Side-chain swaps in a minibinder against a bacterial OmpA family protein

The surface this binder covers on a bacterial OmpA family protein includes an exposed strand beside a helix, and a long, proline-rich loop. The binder has 69 residues, forming a short strand and three helices. All structures and outcomes here are computed rather than measured, so even a convincing effect on binding remains a prediction.

Target sequence: MPVRSWPTALETGQEIRIELAADVLFDFDKADILPKAQGALKQAAGLIRDKAKGAVRIEGHTDSKGSDPYNQKLSERRAQAVKTWLTEKEGLRNAEFAIQGFGAKKPVAPNKKPDGSDDPDGRQKNRRVEIIFKK

Starting binder sequence: QAEIRVITPRERRERYRRFIARFYEEARRSGRPIGSPEDLLKLLRRAFQSEAAAEFYRLYFEELEREEQ

Here is the predicted structure of the unmutated complex.
Amino acid sequence: MPVRSWPTALETGQEIRIELAADVLFDFDKADILPKAQGALKQAAGLIRDKAKGAVRIEGHTDSKGSDPYNQKLSERRAQAVKTWLTEKEGLRNAEFAIQGFGAKKPVAPNKKPDGSDDPDGRQKNRRVEIIFKK
Amino acid sequence: QAEIRVITPRERRERYRRFIARFYEEARRSGRPIGSPEDLLKLLRRAFQSEAAAEFYRLYFEELEREEQ
């Protein structure tokens, strides 16, 4: 899908987009849900239960550290882990989840500064899981 | 404890606006002023480490600059 179509979809106002920081959900390079993430996932499940109409998308994203194949697999495993938690621990067994990993291909912030040096704040924003649904 | 972030379209546009302002200032300070669309795209490719994202943000930057004139 071309990146150029993203802003118009977001500006319709009919989608809810939940951003979950990977640092809250997982340890470095892991996809196991951390105990400290349970509150955030309970809040996300509440919003899905109360508001979602139709399918719920779960997207995994990494920063640009590491290879593309490595990041792709990690992002897929992380999206799957969130789906599994919401289904089994939060009881959303009837929700229609669609998961996808994007590796580092869809950053929301720069991974590097204009001079080429590292941008740790941008990389932190890119390490995330997004949950998207129509209300 | 940990909280979710619900991102509204307005909040996303504000994030992009702040990013754009910081990106231009940092480019200027590093001696890499953005003088052409090709310069912008080159710097964005380096910054985002993604061709598709660089093209998306270049178009978005250009649209925001046009709106402020």

At the start, the binder's strand pairs with target Arg17 and Glu19, while its helices meet the target loop from Lys105 to Gly116. Each candidate makes one or more swaps in the parent, the best binder so far, and is ranked against it.

Problem: What does A2Y do near the binder's N-terminus?

Solution: The candidate ranks about level with the parent, so the swap is dropped. Binder Ala2 rests against target Val24, whereas the tyrosine makes a backbone hydrogen bond to target Gln43. Trading one contact for another brings no clear benefit.

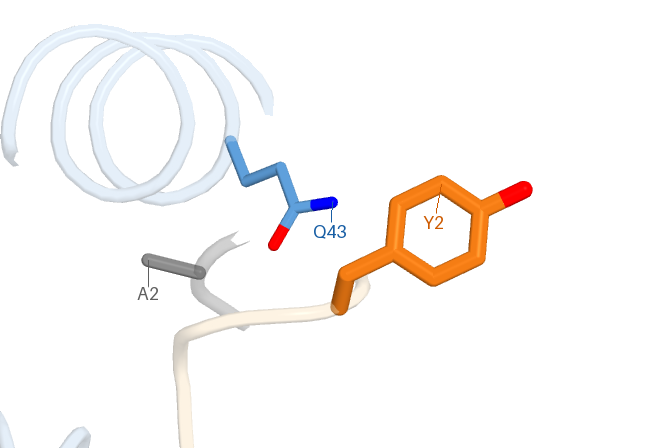
A2Y near target Gln43, with the old binder laid onto the new pose, the old side chain gray, the new one orange and the target's residues blue. Dashes in these pictures mark polar contacts in a single prediction; some don't hold up in repeat predictions, and the text doesn't count them.

Problem: How does F48I fare in the binder's second helix?

Solution: It ranks lower. Binder Phe48 lies against target Pro107, Ala109 and Pro110 and makes a backbone hydrogen bond to Asn111. Isoleucine holds no lasting contact, and the pose shifts. A short, branched side chain probably cannot span this loop as the ring does.

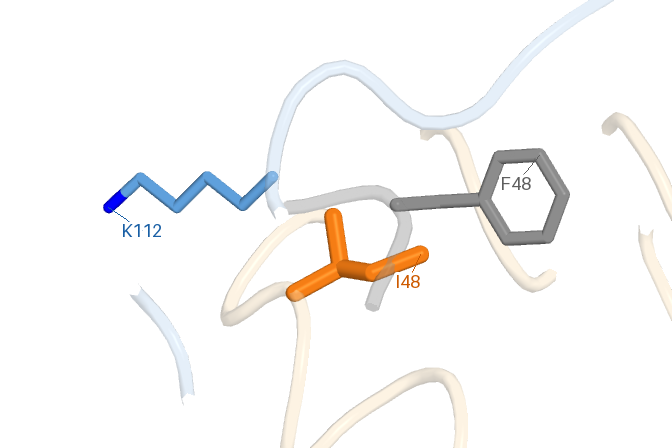
F48I near target Lys112, with the old binder laid onto the new pose.

Problem: What about F48M at the same position?

Solution: The ranking hardly moves, and binder Phe48 stays. Methionine keeps the contact with target Pro107 and the backbone bond to Asn111, though it misses Ala109 and Pro110. Its length and flexibility may supply the reach that isoleucine lacks.

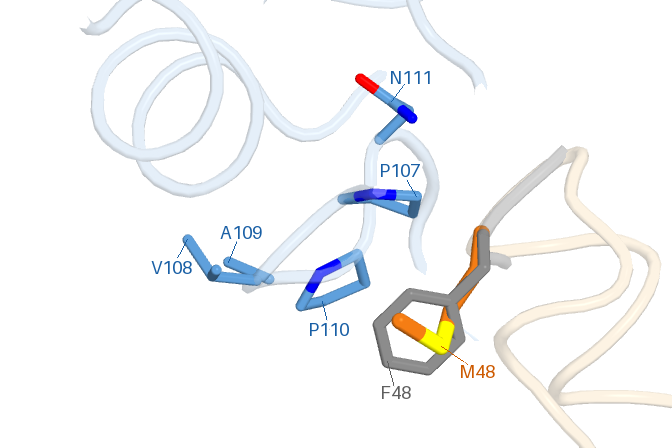
F48M beside target residues Pro107 to Asn111.

Problem: What follows from Q49D, in the loop after the binder's second helix?

Solution: This candidate ranks about the same and is set aside. Binder Gln49 touches target Ser64 and Lys112, while aspartate hydrogen-bonds to the serine and forms a salt bridge with the lysine. Salt bridges near solvent often yield little, since water already satisfies both charges.

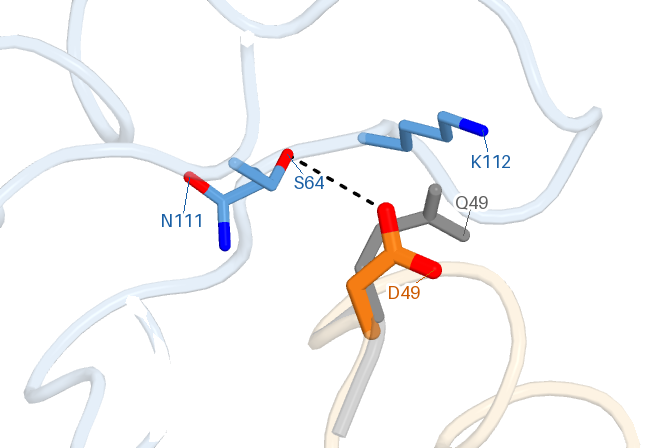
Q49D with target Ser64, Asn111 and Lys112.

Problem: How does reversing a charge with R12D, in the binder's first helix, turn out?

Solution: The rank is essentially unchanged, so the parent stands. Binder Arg12 leans on target Leu10 and Arg17, close to the latter's positive charge. Aspartate removes that like-charge pairing but finds no stable partner, so relieved repulsion may be offset by lost packing.

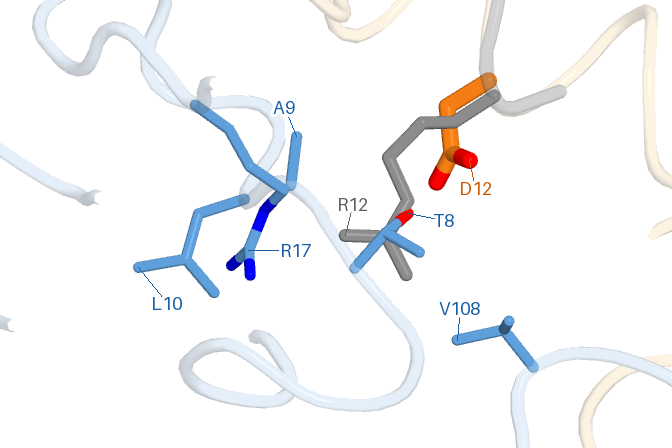
R12D with target Leu10, Arg17 and nearby residues.

Problem: Further along that helix, what does F19I do?

Solution: It ranks higher and becomes the parent. Binder Phe19 sits against target Pro110, whereas isoleucine meets Ala109, and binder Gln49 gains a hydrogen bond to target Ser64. The smaller hydrophobic group may let the helices settle better on the loop, although that same hydrogen bond also appears in candidates that rank no higher.

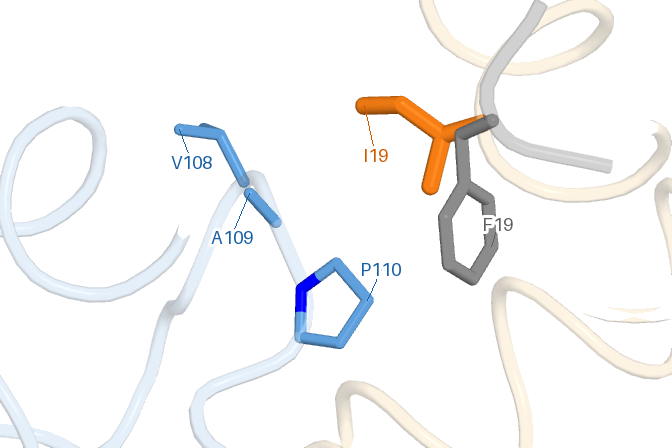
F19I beside target Val108, Ala109 and Pro110.

Problem: What is the effect of R46I in the binder's second helix?

Solution: The candidate ranks lower. In this parent, binder Arg46 hydrogen-bonds to the backbone of target Pro114 and lies against Gly116. Isoleucine only grazes the loop, and the hydrogen bonds to target Ser64 and Val108 also disappear. The exposed backbone here seems to suit a long hydrogen-bond donor.

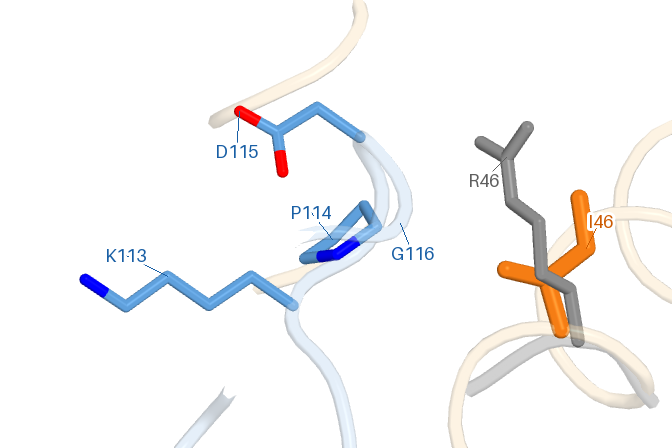
R46I beside target residues Lys113 to Gly116.

Problem: How does Q49I compare with the parent?

Solution: It ranks below the parent. Isoleucine still touches target Lys112, but its hydrocarbon side chain cannot replace the hydrogen bond from binder Gln49 to target Ser64. Since aspartate is tolerated earlier, polarity appears useful at this position.

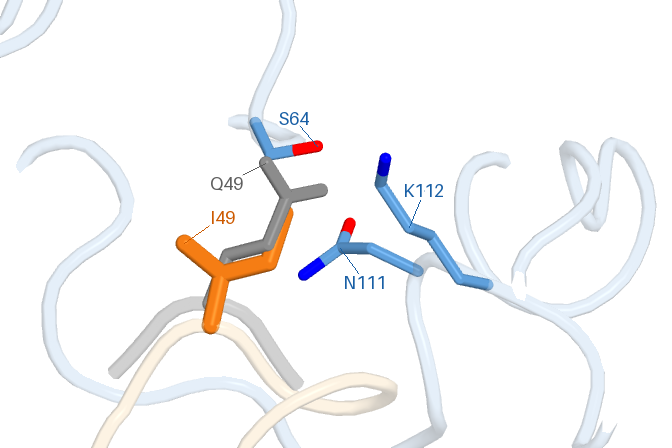
Q49I with target Ser64, Asn111 and Lys112.

Problem: Where does A47N, in the binder's second helix, leave the design?

Solution: It ranks far lower. Binder Ala47 makes backbone-to-backbone hydrogen bonds with target Asn111 and Lys112, and asparagine keeps both while adding packing against Lys112. The contacts do not explain the drop, though a larger side chain may strain so close an approach.

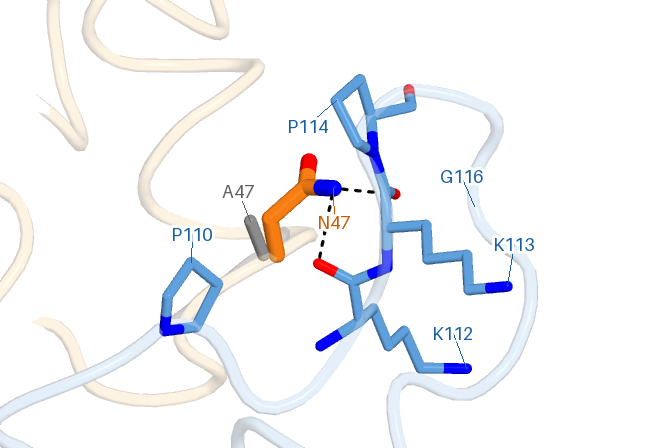
A47N among target Pro110, Lys112, Lys113, Pro114 and Gly116.

Problem: What happens with glycine in the binder's loop, as Q49G?

Solution: The candidate ranks much lower. Glycine gives up the glutamine's contacts with target Ser64 and Lys112, the pose moves, and neighbouring binder residues Phe48 and Ser50 lose their hydrogen bonds to target Asn111 and Lys105. Added backbone freedom probably compounds the loss of the side chain.

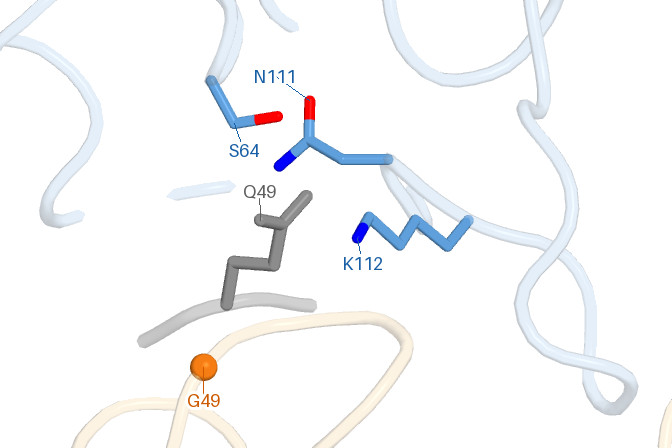
Q49G with target Ser64, Asn111 and Lys112.

Problem: What does Y60R do in the binder's third helix?

Solution: It ranks lower, and binder Tyr60 is retained. Neither side chain has a consistent target contact, so any explanation is indirect. Binder Ile19 and Ser50 lose their packing while Arg46 and Tyr57 gain contacts, which suggests that the tyrosine helps position the helices.

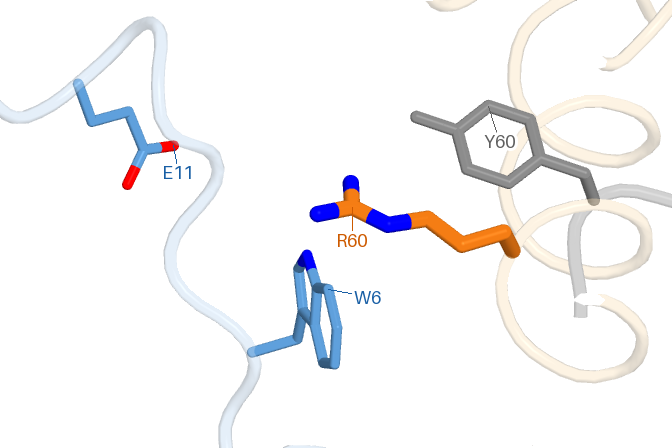
Y60R with target Trp6 and Glu11.

Problem: One turn earlier in that helix, how does F56R fare?

Solution: This swap ranks higher and is carried forward with F19I. Binder Phe56 contacts target Trp6 and Pro7, while arginine instead hydrogen-bonds to the backbone of target Pro107. A long donor suits an exposed carbonyl, and this may outweigh the packing lost here and elsewhere, including that of binder Ile19 against target Ala109.

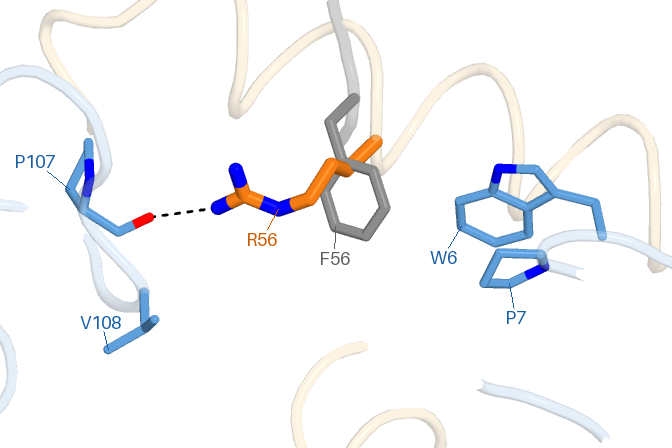
F56R with target Trp6, Pro7, Pro107 and Val108.

Problem: What comes of F23V in the binder's first helix?

Solution: The design ranks far lower. Binder Phe23 bridges target Pro110 and Pro114, but valine reaches only Pro114, and binder Arg56 loses its hydrogen bond. Aromatic rings stack well against prolines, and valine is probably too small to cover both.

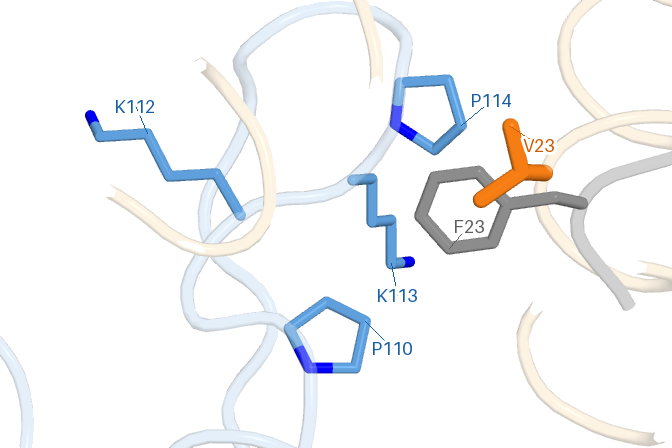
F23V with target Pro110, Lys112, Lys113 and Pro114.

Problem: How does the combination E3A/R32L/E68A compare?

Solution: It ranks higher, and all three swaps join the parent. In the loop after the first helix, binder Leu32 settles against target Pro114 and Asp115, where arginine has no regular contact. Binder position 3, near the N-terminus, only brushes the target helix before and after, and position 68 in the third helix stays unengaged. Elsewhere, binder Ile19, Ala27 and Arg46 gain packing, while Ile4 and Arg22 lose contacts. The leucine is a plausible contributor, but no candidate separates the three swaps.

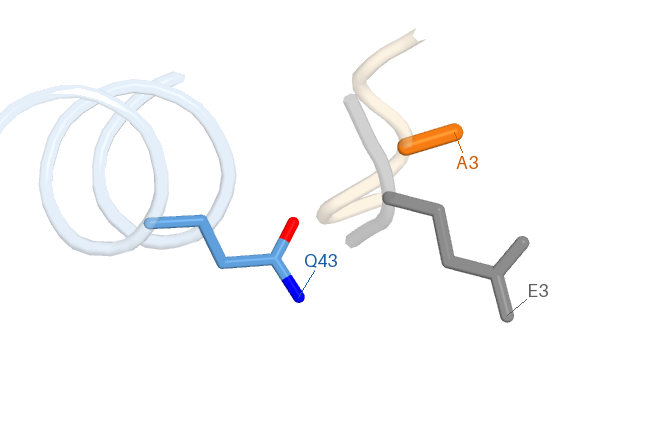
E3A near target Gln43.

Problem: What does A47I do in the binder's second helix?

Solution: It ranks far below the parent. Isoleucine preserves the alanine's backbone bonds to target Asn111 and Lys112 and adds packing against Pro110, Lys112 and Pro114, while binder Gln49 loses its bond to target Ser64. With polar asparagine and nonpolar isoleucine both faring badly, size is the likely difficulty.

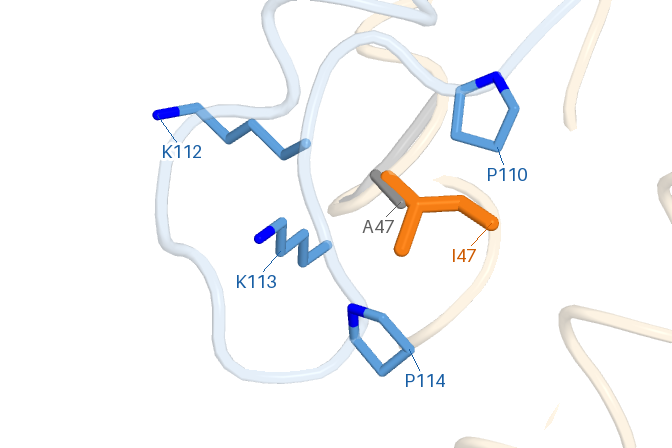
A47I among target Pro110, Lys112, Lys113 and Pro114.

Problem: What happens when three neighbours change together as R46L/A47E/F48L?

Solution: The candidate ranks much lower. In the parent, these binder residues hydrogen-bond to target Pro114, Asn111 and Lys112, but the variant cannot be placed reliably, so its contacts are unknown. The result agrees with the earlier sensitivity of this stretch, without showing which swap matters most.

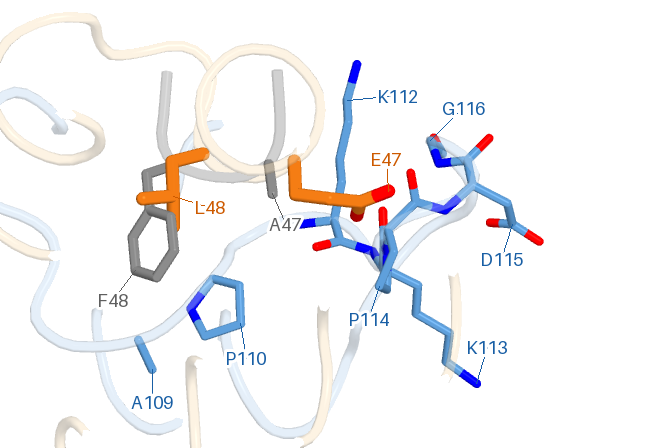
A47E/F48L near target Ala109, Pro110 and Lys112 to Gly116, with the variant laid onto the parent's pose.

Problem: On the binder's strand, what is the effect of V6F?

Solution: The two designs rank about equally, and valine stays. Binder Val6 skims target Ile16, Arg17, Ile18 and Leu47, whereas phenylalanine makes fuller contact with Ile18 and Leu47. Binder Ala3 also gains a backbone bond to target Ala21. The contacts leave it unclear why these additions bring no advantage.

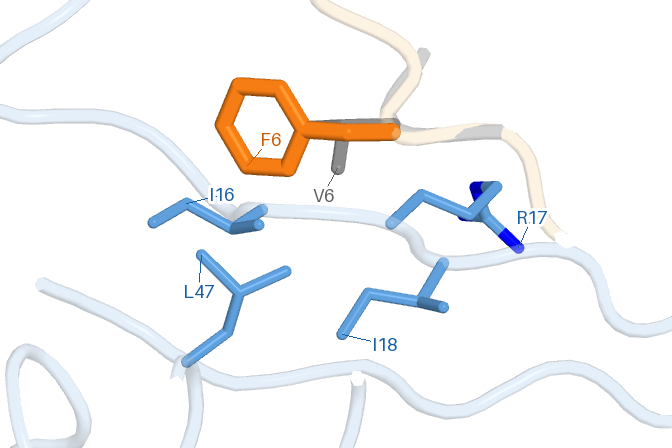
V6F with target Ile16, Arg17, Ile18 and Leu47.

Problem: How does R5I fare on the same strand?

Solution: Its rank is much the same, so it is not kept. Binder Arg5 and the isoleucine both make a backbone-to-backbone hydrogen bond with target Glu19. Strand pairing uses main-chain atoms, which probably explains why either side chain serves.

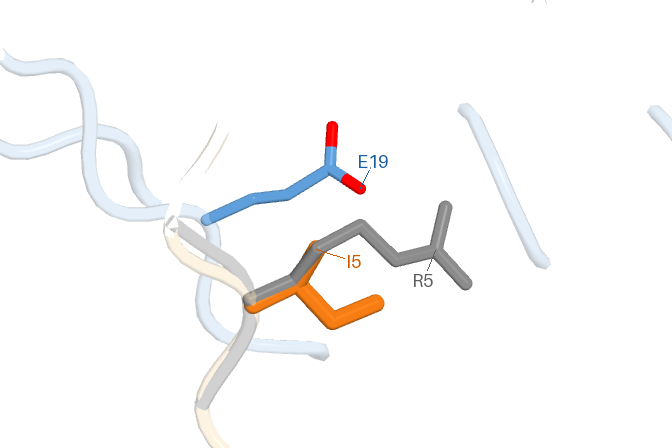
R5I beside target Glu19.

Problem: What does E26G do in the binder's first helix?

Solution: It makes no clear difference to the ranking, and the parent stands. Binder Glu26 rests on target Pro114, which glycine scarcely reaches. That contact seems dispensable, perhaps because binder Phe23, Ala27 and Leu32 also cover this proline.

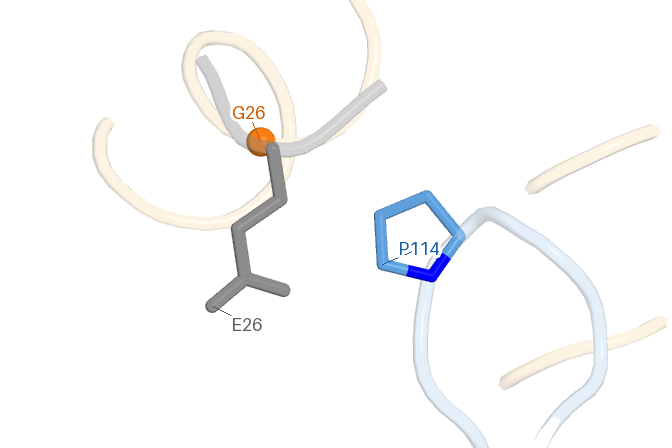
E26G beside target Pro114.

The best design overall carries E3A/F19I/R32L/F56R/E68A. It ranks far higher than the starting binder, and its interface is predicted with confidence.

Final binder sequence: QAAIRVITPRERRERYRRIIARFYEEARRSGLPIGSPEDLLKLLRRAFQSEAAAERYRLYFEELEREAQ

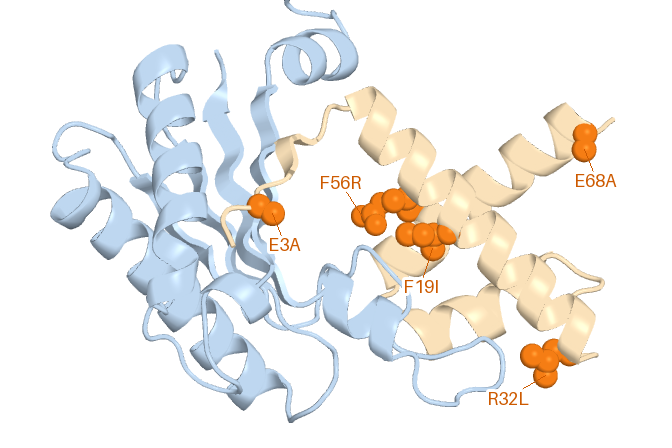
The whole final complex, with the target pale blue, the binder pale orange and the side chains that differ from the start as orange spheres.

The predictions favor a binder that holds both the target's strand and its proline-rich loop. At the strand, binder positions 5 and 7 pair through their backbones with target Glu19 and Arg17. Binder Ile4 supplies a hydrophobic group against target Ile18 and Leu20, and binder Arg15 forms a salt bridge with target Glu19. Extra bulk at binder position 6 adds no predicted benefit.

The loop is more demanding. It favors a small alanine at binder position 47, an aromatic ring at 23 to span target Pro110 and Pro114, and phenylalanine or flexible methionine at 48. It also favors a long donor such as arginine at 46, and a polar side chain at 49 that can hydrogen-bond to target Ser64. Isoleucine at binder position 19 and arginine at 56 are each preferred to phenylalanine, although the arginine's hydrogen bond does not persist in the final model. Leucine at 32 is supported only as part of a combination.

The changes to avoid in the binder, by these predictions, are enlarging Ala47, putting short branched side chains at 23, 46 or 48, removing the polar group at 49, and replacing Tyr60 with arginine.